Client: This site mixes greasy leucine, methionine and tyrosine side chains with charged ones, so a binder has to cover the former without stranding the latter. The target is a DUF4878 domain-containing protein from Bacteriovoracales, and the binder is a nanobody.

Target sequence: MFFLKRLIILTLSFQALASASTSKDVALAYMNSLDMQNKEELRQYTSKELYEKLNKNNLLERYFKSRPKKKREYKVKITDSKVVKGFVLVRLTDEKGETQSLKLGKNKQGEYKVQEILHLD

Starting nanobody: QVQLVESGGGLVQAGGSLRLSCAASRSISSLNIIGWYRQAPGKQRELVADILNTGDTGYADSVKGRFTIARDNAKNTAYLQMNSLKPEDTAVYYCNAMRGGSLLRFLWGQGTQVTVSS

Predicted complex (target, then binder):
Amino acid sequence: MFFLKRLIILTLSFQALASASTSKDVALAYMNSLDMQNKEELRQYTSKELYEKLNKNNLLERYFKSRPKKKREYKVKITDSKVVKGFVLVRLTDEKGETQSLKLGKNKQGEYKVQEILHLD
Amino acid sequence: QVQLVESGGGLVQAGGSLRLSCAASRSISSLNIIGWYRQAPGKQRELVADILNTGDTGYADSVKGRFTIARDNAKNTAYLQMNSLKPEDTAVYYCNAMRGGSLLRFLWGQGTQVTVSS
């Protein structure tokens, strides 16, 4: 009974990770982590290299101070995605019609991470 | 499209002062963060100072007490006052801004050269 409950909980956690591991789910989780101002969640869905770039010089803290914390209403939506040579490009569109593309790839554990923000500047 | 144009760079002796300006083509009140980065030859671009739409400012340790950042929303301009300049401050200085909205996006100017002679 107890061991079976632990196995079920572990299986559900693994399936939730697998469900969140689709490139589109990871892109939306990335956006939610920014909206909720959650650095730990953001780290989960970005590559180490991208996270370190975003966190350099306290940029994440200053970014969060510059905008209000949002509820879990997703105002950014995915408007396109395509697979290109081992990675996925996902286009995000905000409520004002502005777009941005994310490059997603798999880490060594086969999990999608946001590796690059295209047209960041 | 918002454009950023830097001005005020030049050659100055050590101990001197310069004031850099960053003019935006549109209202800077819509820009969440405005800041200055610099890049010396052979080095990575580094943050010098920034100012939030809230008025909060931040400075690199190497420039604290010598540099002051300000924004003037009425003139659509951000300023970097640089005092007590050192040869180590020699670099191309770039204005940078983060746009408002739900997407993370930055804008960069083309840069202005600052050269501090000893």
């Amino acid at each position: 009974m107890f061991f079976l409950k632990r196995l079920i909980i572990l299986t559900l956690s693994f399936q939730a990770l697998a469900s969140a591991s689709t490139s589109k789910d990871v892109a939306l989780a990335y956006m939610n982590s920014l909206d909720m101002q959650n650095k730990e969640e953001l780290r989960q869905y970005t590559s180490k290299e991208l996270y370190e770039k975003l966190n350099k010089n306290n940029l994440l803290e200053r970014y969060f101070k510059s905008r209000p914390k949002k509820k879990r209403e997703y105002k950014v939506k995915i408007t396109d995605s395509k697979v290109v040579k081992g990675f996925v490009l996902v286009r995000l569109t905000d409520e004002k019609g502005e777009t941005q593309s994310l490059k997603l790839g798999k880490n060594k554990q086969g999990e999608y991470k946001v590796q690059e923000i295209l047209h960041l500047d | 499209q918002v454009q950023l144009v830097e001005s005020g760079g030049g050659l100055v002796q050590a101990g001197g002062s310069l004031r850099l300006s960053c003019a935006a083509s549109r209202s800077i009140s819509s820009l969440n963060i405005i800041g200055w980065y610099r890049q010396a030859p052979g080095k990575q671009r580094e943050l010098v100072a920034d100012i939030l739409n809230t008025g909060d400012t931040g400075y690199a340790d190497s420039v604290k007490g010598r540099f002051t950042i300000a924004r003037d929303n009425a003139k659509n301009t951000a300023y970097l006052q640089m005092n007590s300049l050192k040869p180590e401050d020699t670099a191309v200085y770039y204005c940078n801004a983060m746009r408002g909205g739900s997407l993370l996006r930055f804008l960069w100017g083309q840069g202005t050269q600052v050269t501090v002679s000893s």

Consultant: All the structures and binding effects here are computed, not measured. Numbering runs sequentially along each chain, not by an antibody scheme. Substitutions are always in the binder, and three-letter names are the target's unless marked as the binder's.

Client: Take G101L, S102P and L104G in CDR3. Binder Gly101 grazes Arg67, binder Ser102 hydrogen-bonds to Glu95, and binder Leu104 touches Tyr63 while its backbone bonds to Gln100. Should we expect improvement?

Consultant: No, expect a decline. The pose shifts, with the new leucine against Glu98 and Thr99 and the proline against Met31 and Leu34. The glycine leaves Tyr63, which may be costly, though the substitutions cannot be separated.

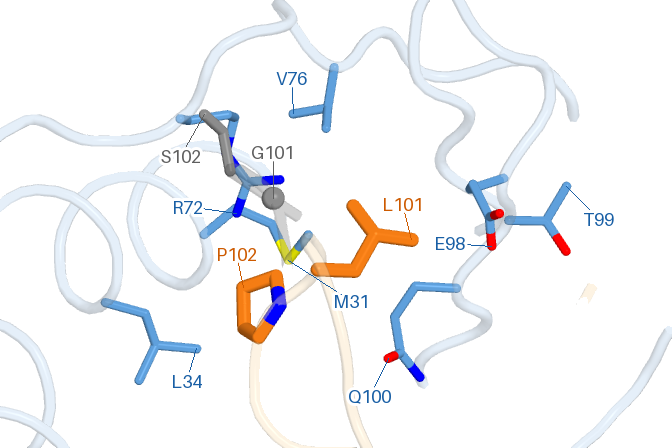
S102P and G101L near Met31, Leu34, Glu98 and Thr99, with the old binder laid onto the new pose, old side chains gray, new ones orange and target residues blue. Here and below, any dashes link polar atoms that lie close in one sampled model; a bond that most other predictions lack is treated as absent in the text.

Client: From the start again, say whether N53S and G58F in CDR2, with L104G, hurt or help. Binder Asn53 bonds to the Ser66 backbone, binder Gly58 brushes Arg62, and binder Leu104 meets Tyr63.

Consultant: They are predicted to hurt. No reliable pose emerges, so contacts offer no explanation.

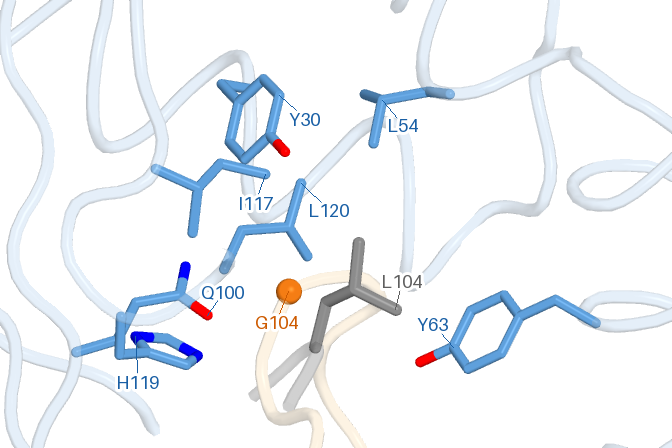
L104G with Leu54, Tyr63, Gln100 and Ile117.

Client: Tighter or looser after D56H, S102P and L103W? Binder Asp56 skims Arg62 and Lys65, binder Ser102 bonds to Glu95, and binder Leu103 nestles among Met31, Val76, Leu92, Asp94, Thr99 and Gln100.

Consultant: Looser, by prediction. The histidine meets Lys65, the proline meets Tyr74, and the tryptophan occupies much the same pocket, bonding to Asp94. Binder Asp50 stops packing against Arg62. Giving up an acid beside basic residues may outweigh the added contacts.

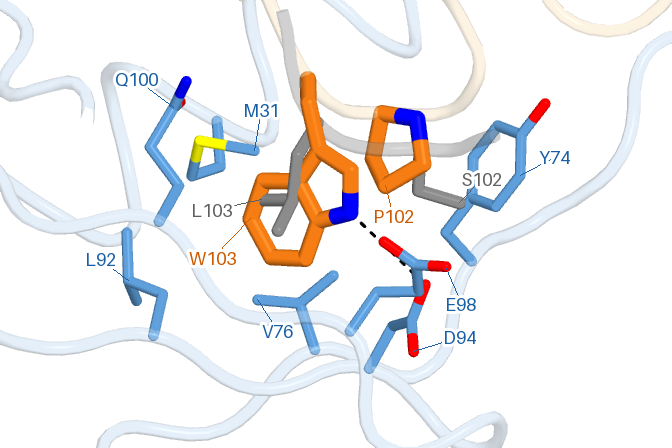
L103W and S102P with Met31, Tyr74, Val76, Leu92 and Asp94.

Client: Would I33L, M98V and L104V make a stronger partner? In CDR1, binder Ile33 touches Arg62 and Tyr63, while binder Met98 and Leu104 both lean on Tyr63.

Consultant: Yes, a stronger partner is predicted, and it becomes the current lead. All keep their contacts, while positions 33 and 98 add Leu59 and position 104 adds Leu34. Binder Tyr37 also gains a bond to the Lys56 backbone. These branched side chains probably fit the nonpolar helical surface better, though none earns individual credit.

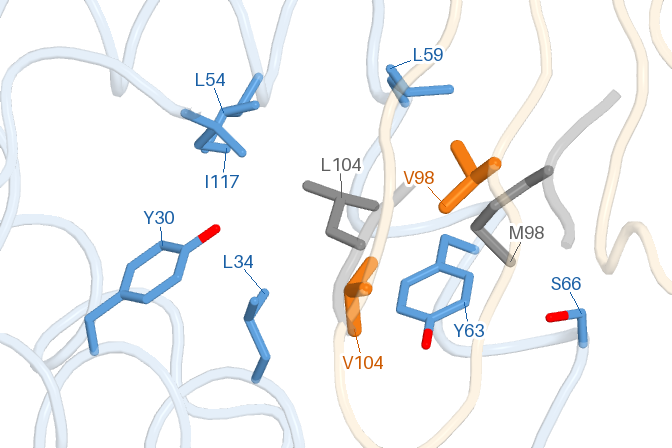
L104V and M98V with Leu34, Leu54, Leu59 and Tyr63.

Client: Could G58E give that design a tighter hold? Binder Gly58 only brushes Arg62.

Consultant: Yes, the modelled hold is tighter, so this joins the current lead. The glutamate lies along Arg62 and forms a salt bridge with it. As a lone substitution, it is good evidence that this basic patch welcomes more negative charge.

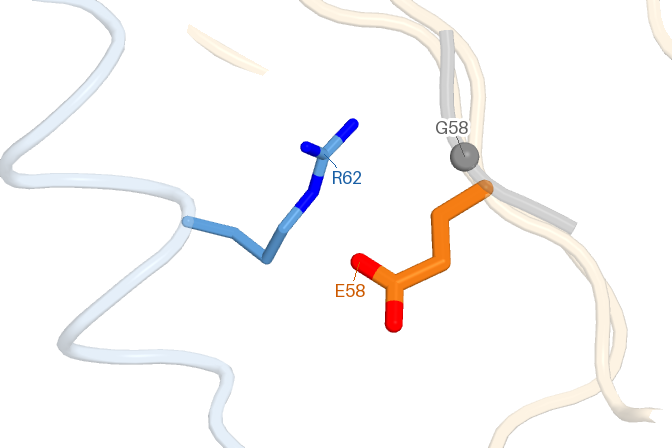
G58E with Arg62.

Client: Binder Val104 touches Leu34 and Tyr63, and its backbone bonds to Gln100. If we introduced V104G, should we expect improvement?

Consultant: No, expect a large decline. The glycine makes a backbone bond to Tyr63, but the valine's contacts vanish. Every design with glycine here has fared worse, which suggests this spot needs a side chain to cover its nonpolar surface.

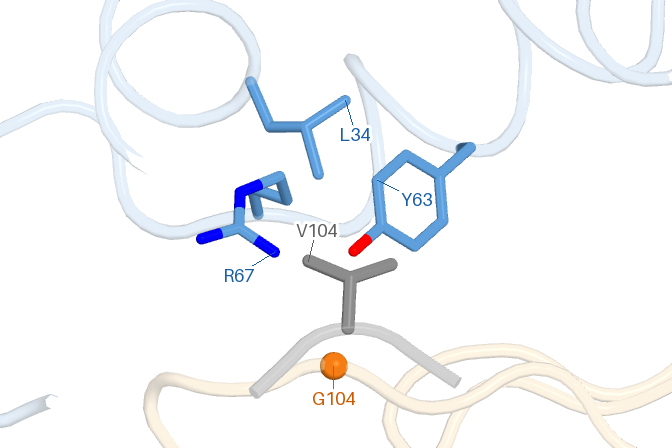
V104G with Leu34, Tyr63 and Arg67.

Client: Say whether G100P hurts or helps. Binder Gly100 just grazes Tyr63.

Consultant: It hurts badly in the prediction. The proline finds no lasting contact, binder Leu33 leaves Leu59, and binder Tyr37 loses its bond to Lys56. Proline restricts the backbone, so CDR3 may need a shape here that glycine allows.

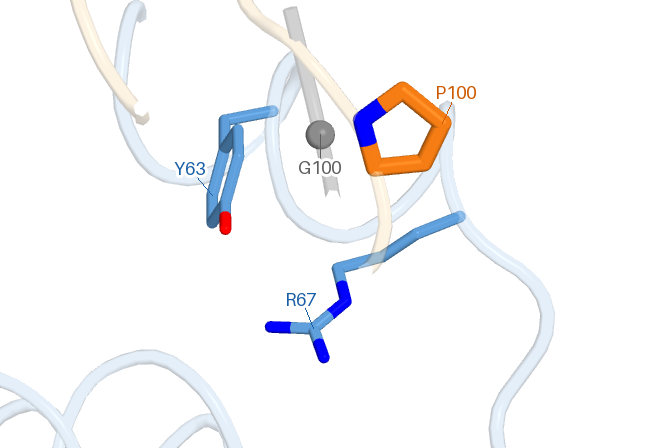
G100P with Tyr63 and Arg67.

Client: Tighter or looser after S30R, N32K and G101P? Binder Ser30 has no stable contact, binder Asn32 touches Tyr63 and bonds to Ser66, and binder Gly101 skims Asp35, Tyr63 and Arg72.

Consultant: Much looser is the prediction. There is no trustworthy pose from which to assign blame.

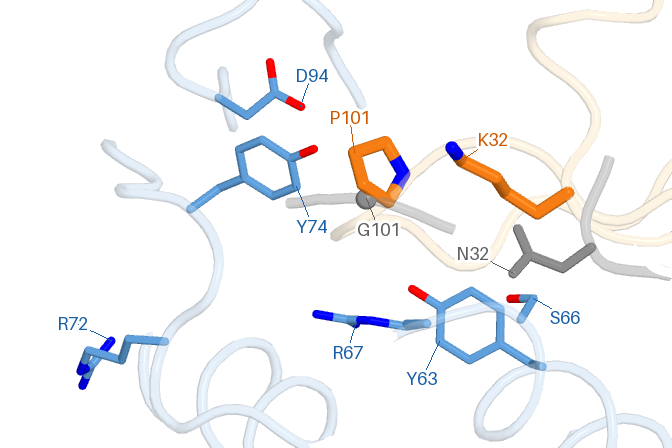
G101P and N32K with Tyr63, Ser66, Arg67 and Arg72.

Client: Would G101P alone, replacing that lightly touching glycine, make a stronger partner than the current lead?

Consultant: No, a far weaker one is predicted. The proline only skims Arg67 and Arg72, while binder Phe106 trades Leu34 and Leu60 for Leu59. Stiffening this turn probably unseats residues further along CDR3.

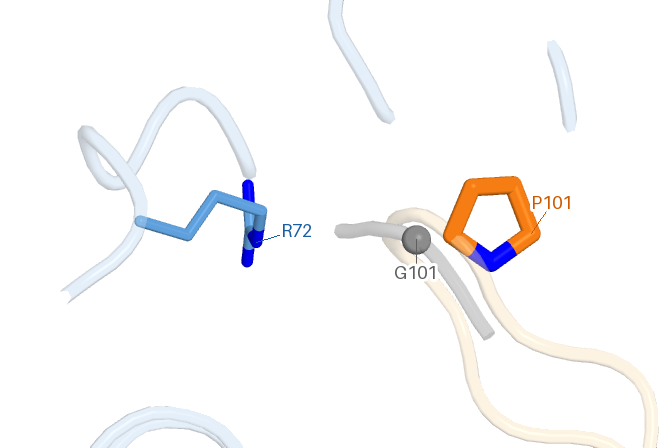
G101P with Arg72.

Client: Could I34V, D56S and G101P tighten the hold? Binder Ile34 makes no regular contact, binder Asp56 now forms salt bridges with Arg62 and Lys65, and binder Gly101 touches only lightly.

Consultant: No, the computed hold is far looser. The valine stays clear, the proline makes glancing contacts, and the serine loses the salt bridges. Framework contacts with Lys56 and Asn57 also go. Lost charge pairing plausibly matters, but the proline alone could account for the drop.

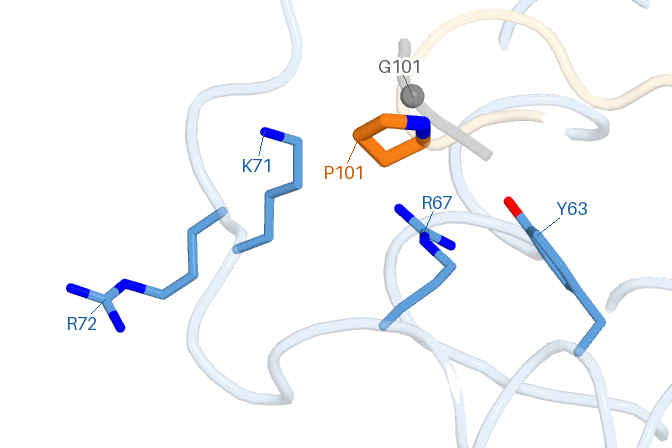
G101P with Tyr63, Arg67, Lys71 and Arg72.

Client: Binder Leu107 rests against His119. If we introduced L107E, should we expect improvement?

Consultant: No, expect a steep decline. The glutamate hardly reaches His119, and framework bonds to Lys56 and Asn57 disappear. This edge seems to prefer a nonpolar neighbour, perhaps because an acid here finds no charge partner.

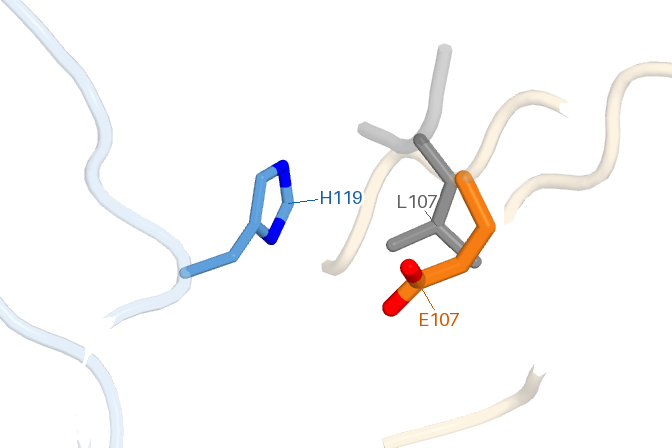
L107E with His119.

Client: Say whether S30R, I34V and G101P hurt or help. Binder Ser30 and Ile34 have no consistent contacts, and binder Gly101 only glancing ones.

Consultant: They are predicted to hurt considerably. The arginine brushes Lys96, the valine touches nothing, and position 101 makes backbone bonds to Arg67 and Arg72. The framework again loses contacts with Lys56 and Asn57, so the new bonds may come at the price of a poorer overall fit.

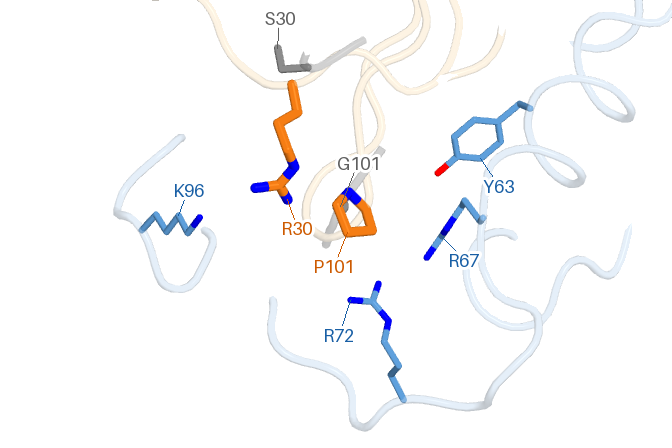
G101P and S30R with Tyr63, Arg67, Arg72 and Lys96.

Client: Tighter or looser after D50Q, G100W and L103Q? Binder Asp50 pairs with Arg62, binder Gly100 grazes Tyr63, and binder Leu103 fills the pocket by Met31, Val76 and Leu92.

Consultant: Far looser, as modelled, and without a dependable pose. Neutralizing a salt bridge, crowding a turn or putting an amide in a partly greasy pocket could each be responsible.

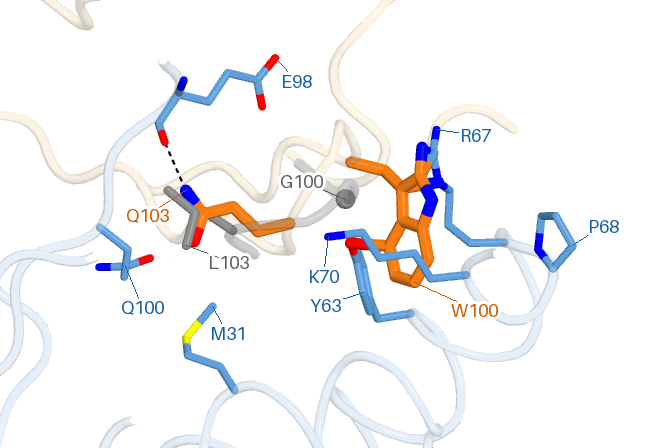
L103Q and G100W with Met31, Tyr63, Arg67, Glu98 and Gln100.

Client: Would S30R, L31F and I34V make a stronger partner? None of these CDR1 positions is in steady contact with the target.

Consultant: Yes, a stronger one is predicted, and all three enter the current lead. The new residues also stay off the target, although binder Arg105 gains a hydrogen bond to His119. Direct contacts don't explain the gain; an effect on loop shape is possible.

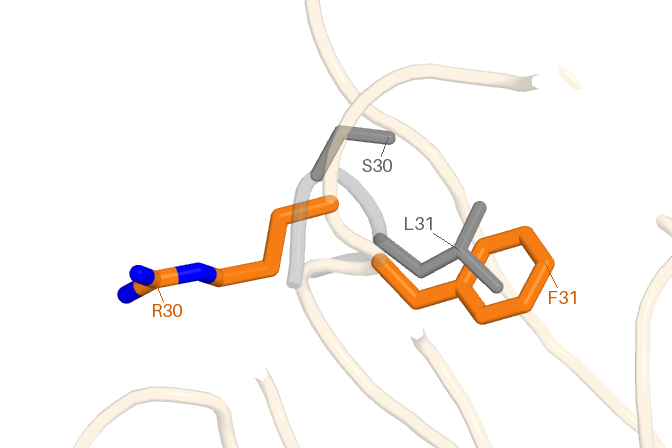
S30R and L31F, with no target residue close enough to be drawn.

Client: Could T54E, G100P and G101P tighten that design's hold? Binder Thr54 has no settled contact, and both glycines brush Tyr63.

Consultant: No, a looser hold is expected. The pose shifts, with the glutamate skimming Lys69 and binder Pro100 skimming Asp94 and Glu98. Binder Pro101 lies against Arg67, Pro68 and Tyr74, but binder Asn32 leaves Tyr63. The stiffened turn again looks a likely cause.

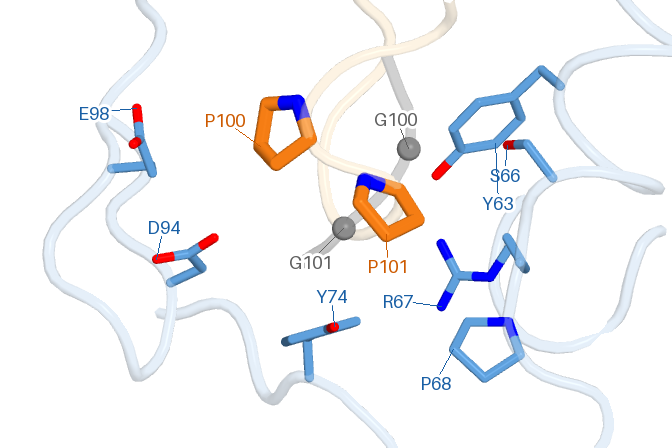
G101P and G100P with Tyr63, Arg67, Pro68, Tyr74 and Asp94.

Client: If we introduced N32K, D56S and G100P, should we expect improvement? Binder Asn32 engages Tyr63 and Ser66, binder Asp56 pairs with Arg62 and Lys65, and binder Gly100 grazes Tyr63.

Consultant: No, expect a large decline. In a shifted pose the lysine scarcely reaches Ser66, and the serine and proline hold no contacts. Losing an acid while adding a base probably suits this positive helix poorly, and the proline was already costly alone.

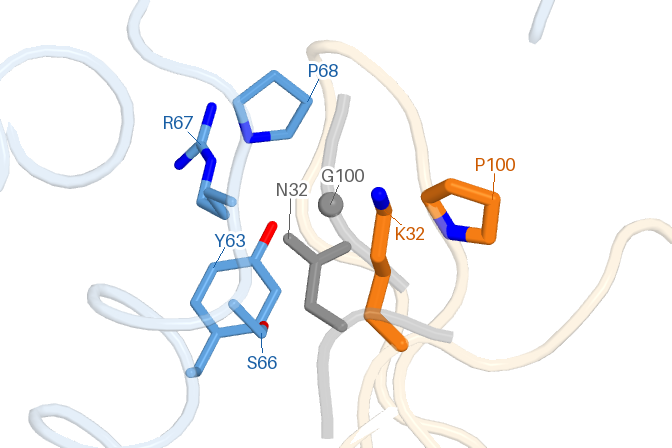
N32K and G100P with Tyr63, Ser66, Arg67 and Pro68.

Client: Say whether N32K, R99G and G101P hurt or help. Binder Asn32 engages Tyr63 and Ser66, binder Arg99 forms a salt bridge with Glu98, and binder Gly101 brushes Tyr63.

Consultant: They are predicted to hurt. The lysine lies against Tyr63 and Arg67, the salt bridge at position 99 goes, and the proline meets Glu73 and Tyr74. Binder Arg26 picks up Glu98, which may soften the loss.

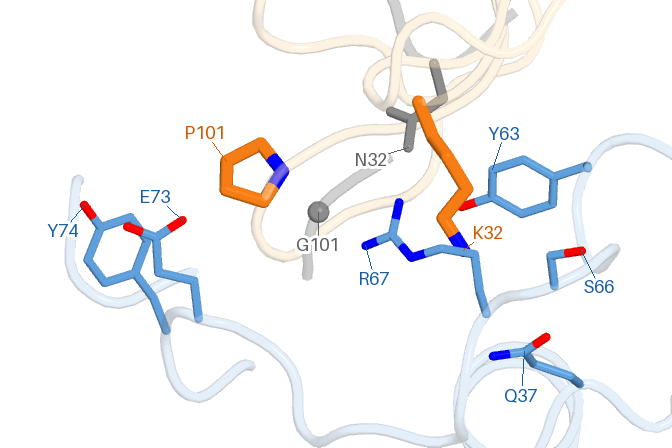
N32K and G101P with Tyr63, Ser66, Arg67, Glu73 and Tyr74.

Client: Tighter or looser after N32R, D56S and V104L? Binder Asn32 bonds to Ser66, binder Asp56 pairs with Arg62 and Lys65, and binder Val104 touches Leu34 and Tyr63.

Consultant: Looser, by prediction, with a shifted pose. The arginine rests against Ser66 and Pro68, and the serine loses touch with the target. The leucine keeps the valine's contacts and adds Leu54 and Leu120, so the charge changes seem the likelier cause.

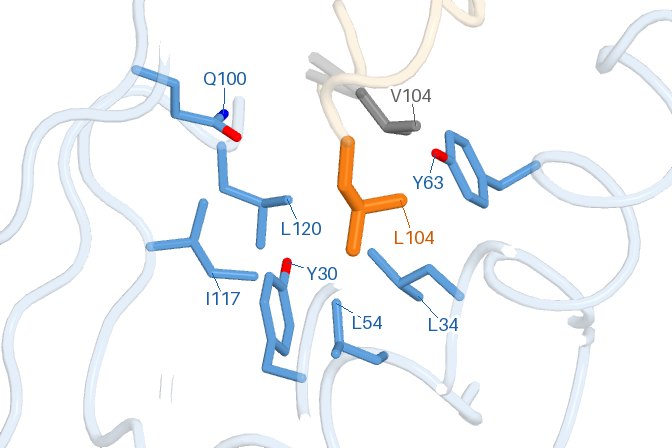
V104L with Leu34, Leu54, Tyr63, Gln100 and Leu120.

Client: Would N32K alone make a stronger partner? It replaces the asparagine that touches Tyr63 and bonds to Ser66.

Consultant: No, a far weaker one is predicted. The lysine keeps Tyr63 but loses the Ser66 bond, and binder Leu52 and Asn53 also let go of Ser66. A long, positive side chain probably fits poorly near Arg67, consistent with every lysine or arginine design at this position.

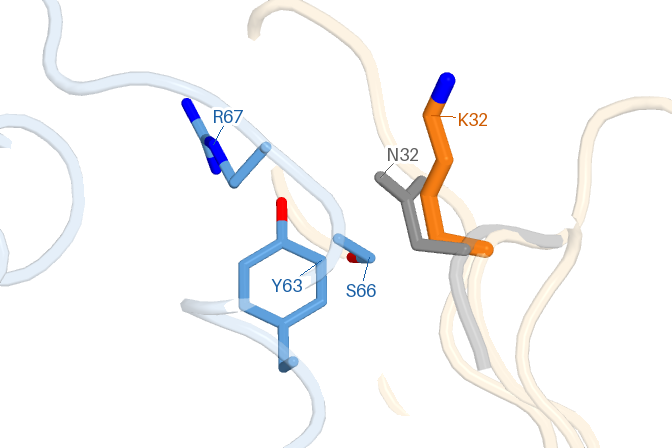
N32K with Tyr63, Ser66 and Arg67.

Client: Which design comes out best overall?

Consultant: The one carrying S30R, L31F, I33L, I34V, G58E, M98V and L104V. It is predicted to bind far better than the start, with a confidently modelled interface.

Its sequence: QVQLVESGGGLVQAGGSLRLSCAASRSISRFNLVGWYRQAPGKQRELVADILNTGDTEYADSVKGRFTIARDNAKNTAYLQMNSLKPEDTAVYYCNAVRGGSLVRFLWGQGTQVTVSS

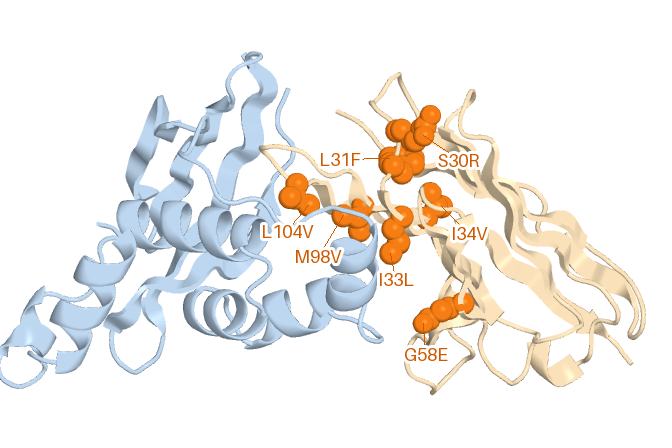
The whole final complex, with the target pale blue, the binder pale orange and side chains that differ from the start as orange spheres.

Client: So what does this target want from a binder?

Consultant: The predictions favor a nonpolar core with matched charges around it. Binder Leu33, Val98 and Val104 cover Leu59, Tyr63 and Leu34. Binder Leu103 fills the pocket by Met31, Val76 and Leu92, and binder Phe106 meets Leu34, Leu54, Leu60 and Ile117.

Acids at binder positions 50, 56 and 58 suit Arg62, with position 56 also serving Lys65, while binder Arg99 and Arg105 answer Glu98. Small amides at binder positions 32 and 53 bond to Ser66, and binder Tyr37, Arg45 and Leu47 brace the loop at Lys56 and Asn57.

The clearest things to avoid, each predicted to be costly alone, are proline in place of binder Gly100 or Gly101, glycine at 104, lysine at 32 and glutamate at 107. Removing the CDR2 acids or replacing binder Leu103 also looks unfavorable, though that evidence comes only from combined substitutions.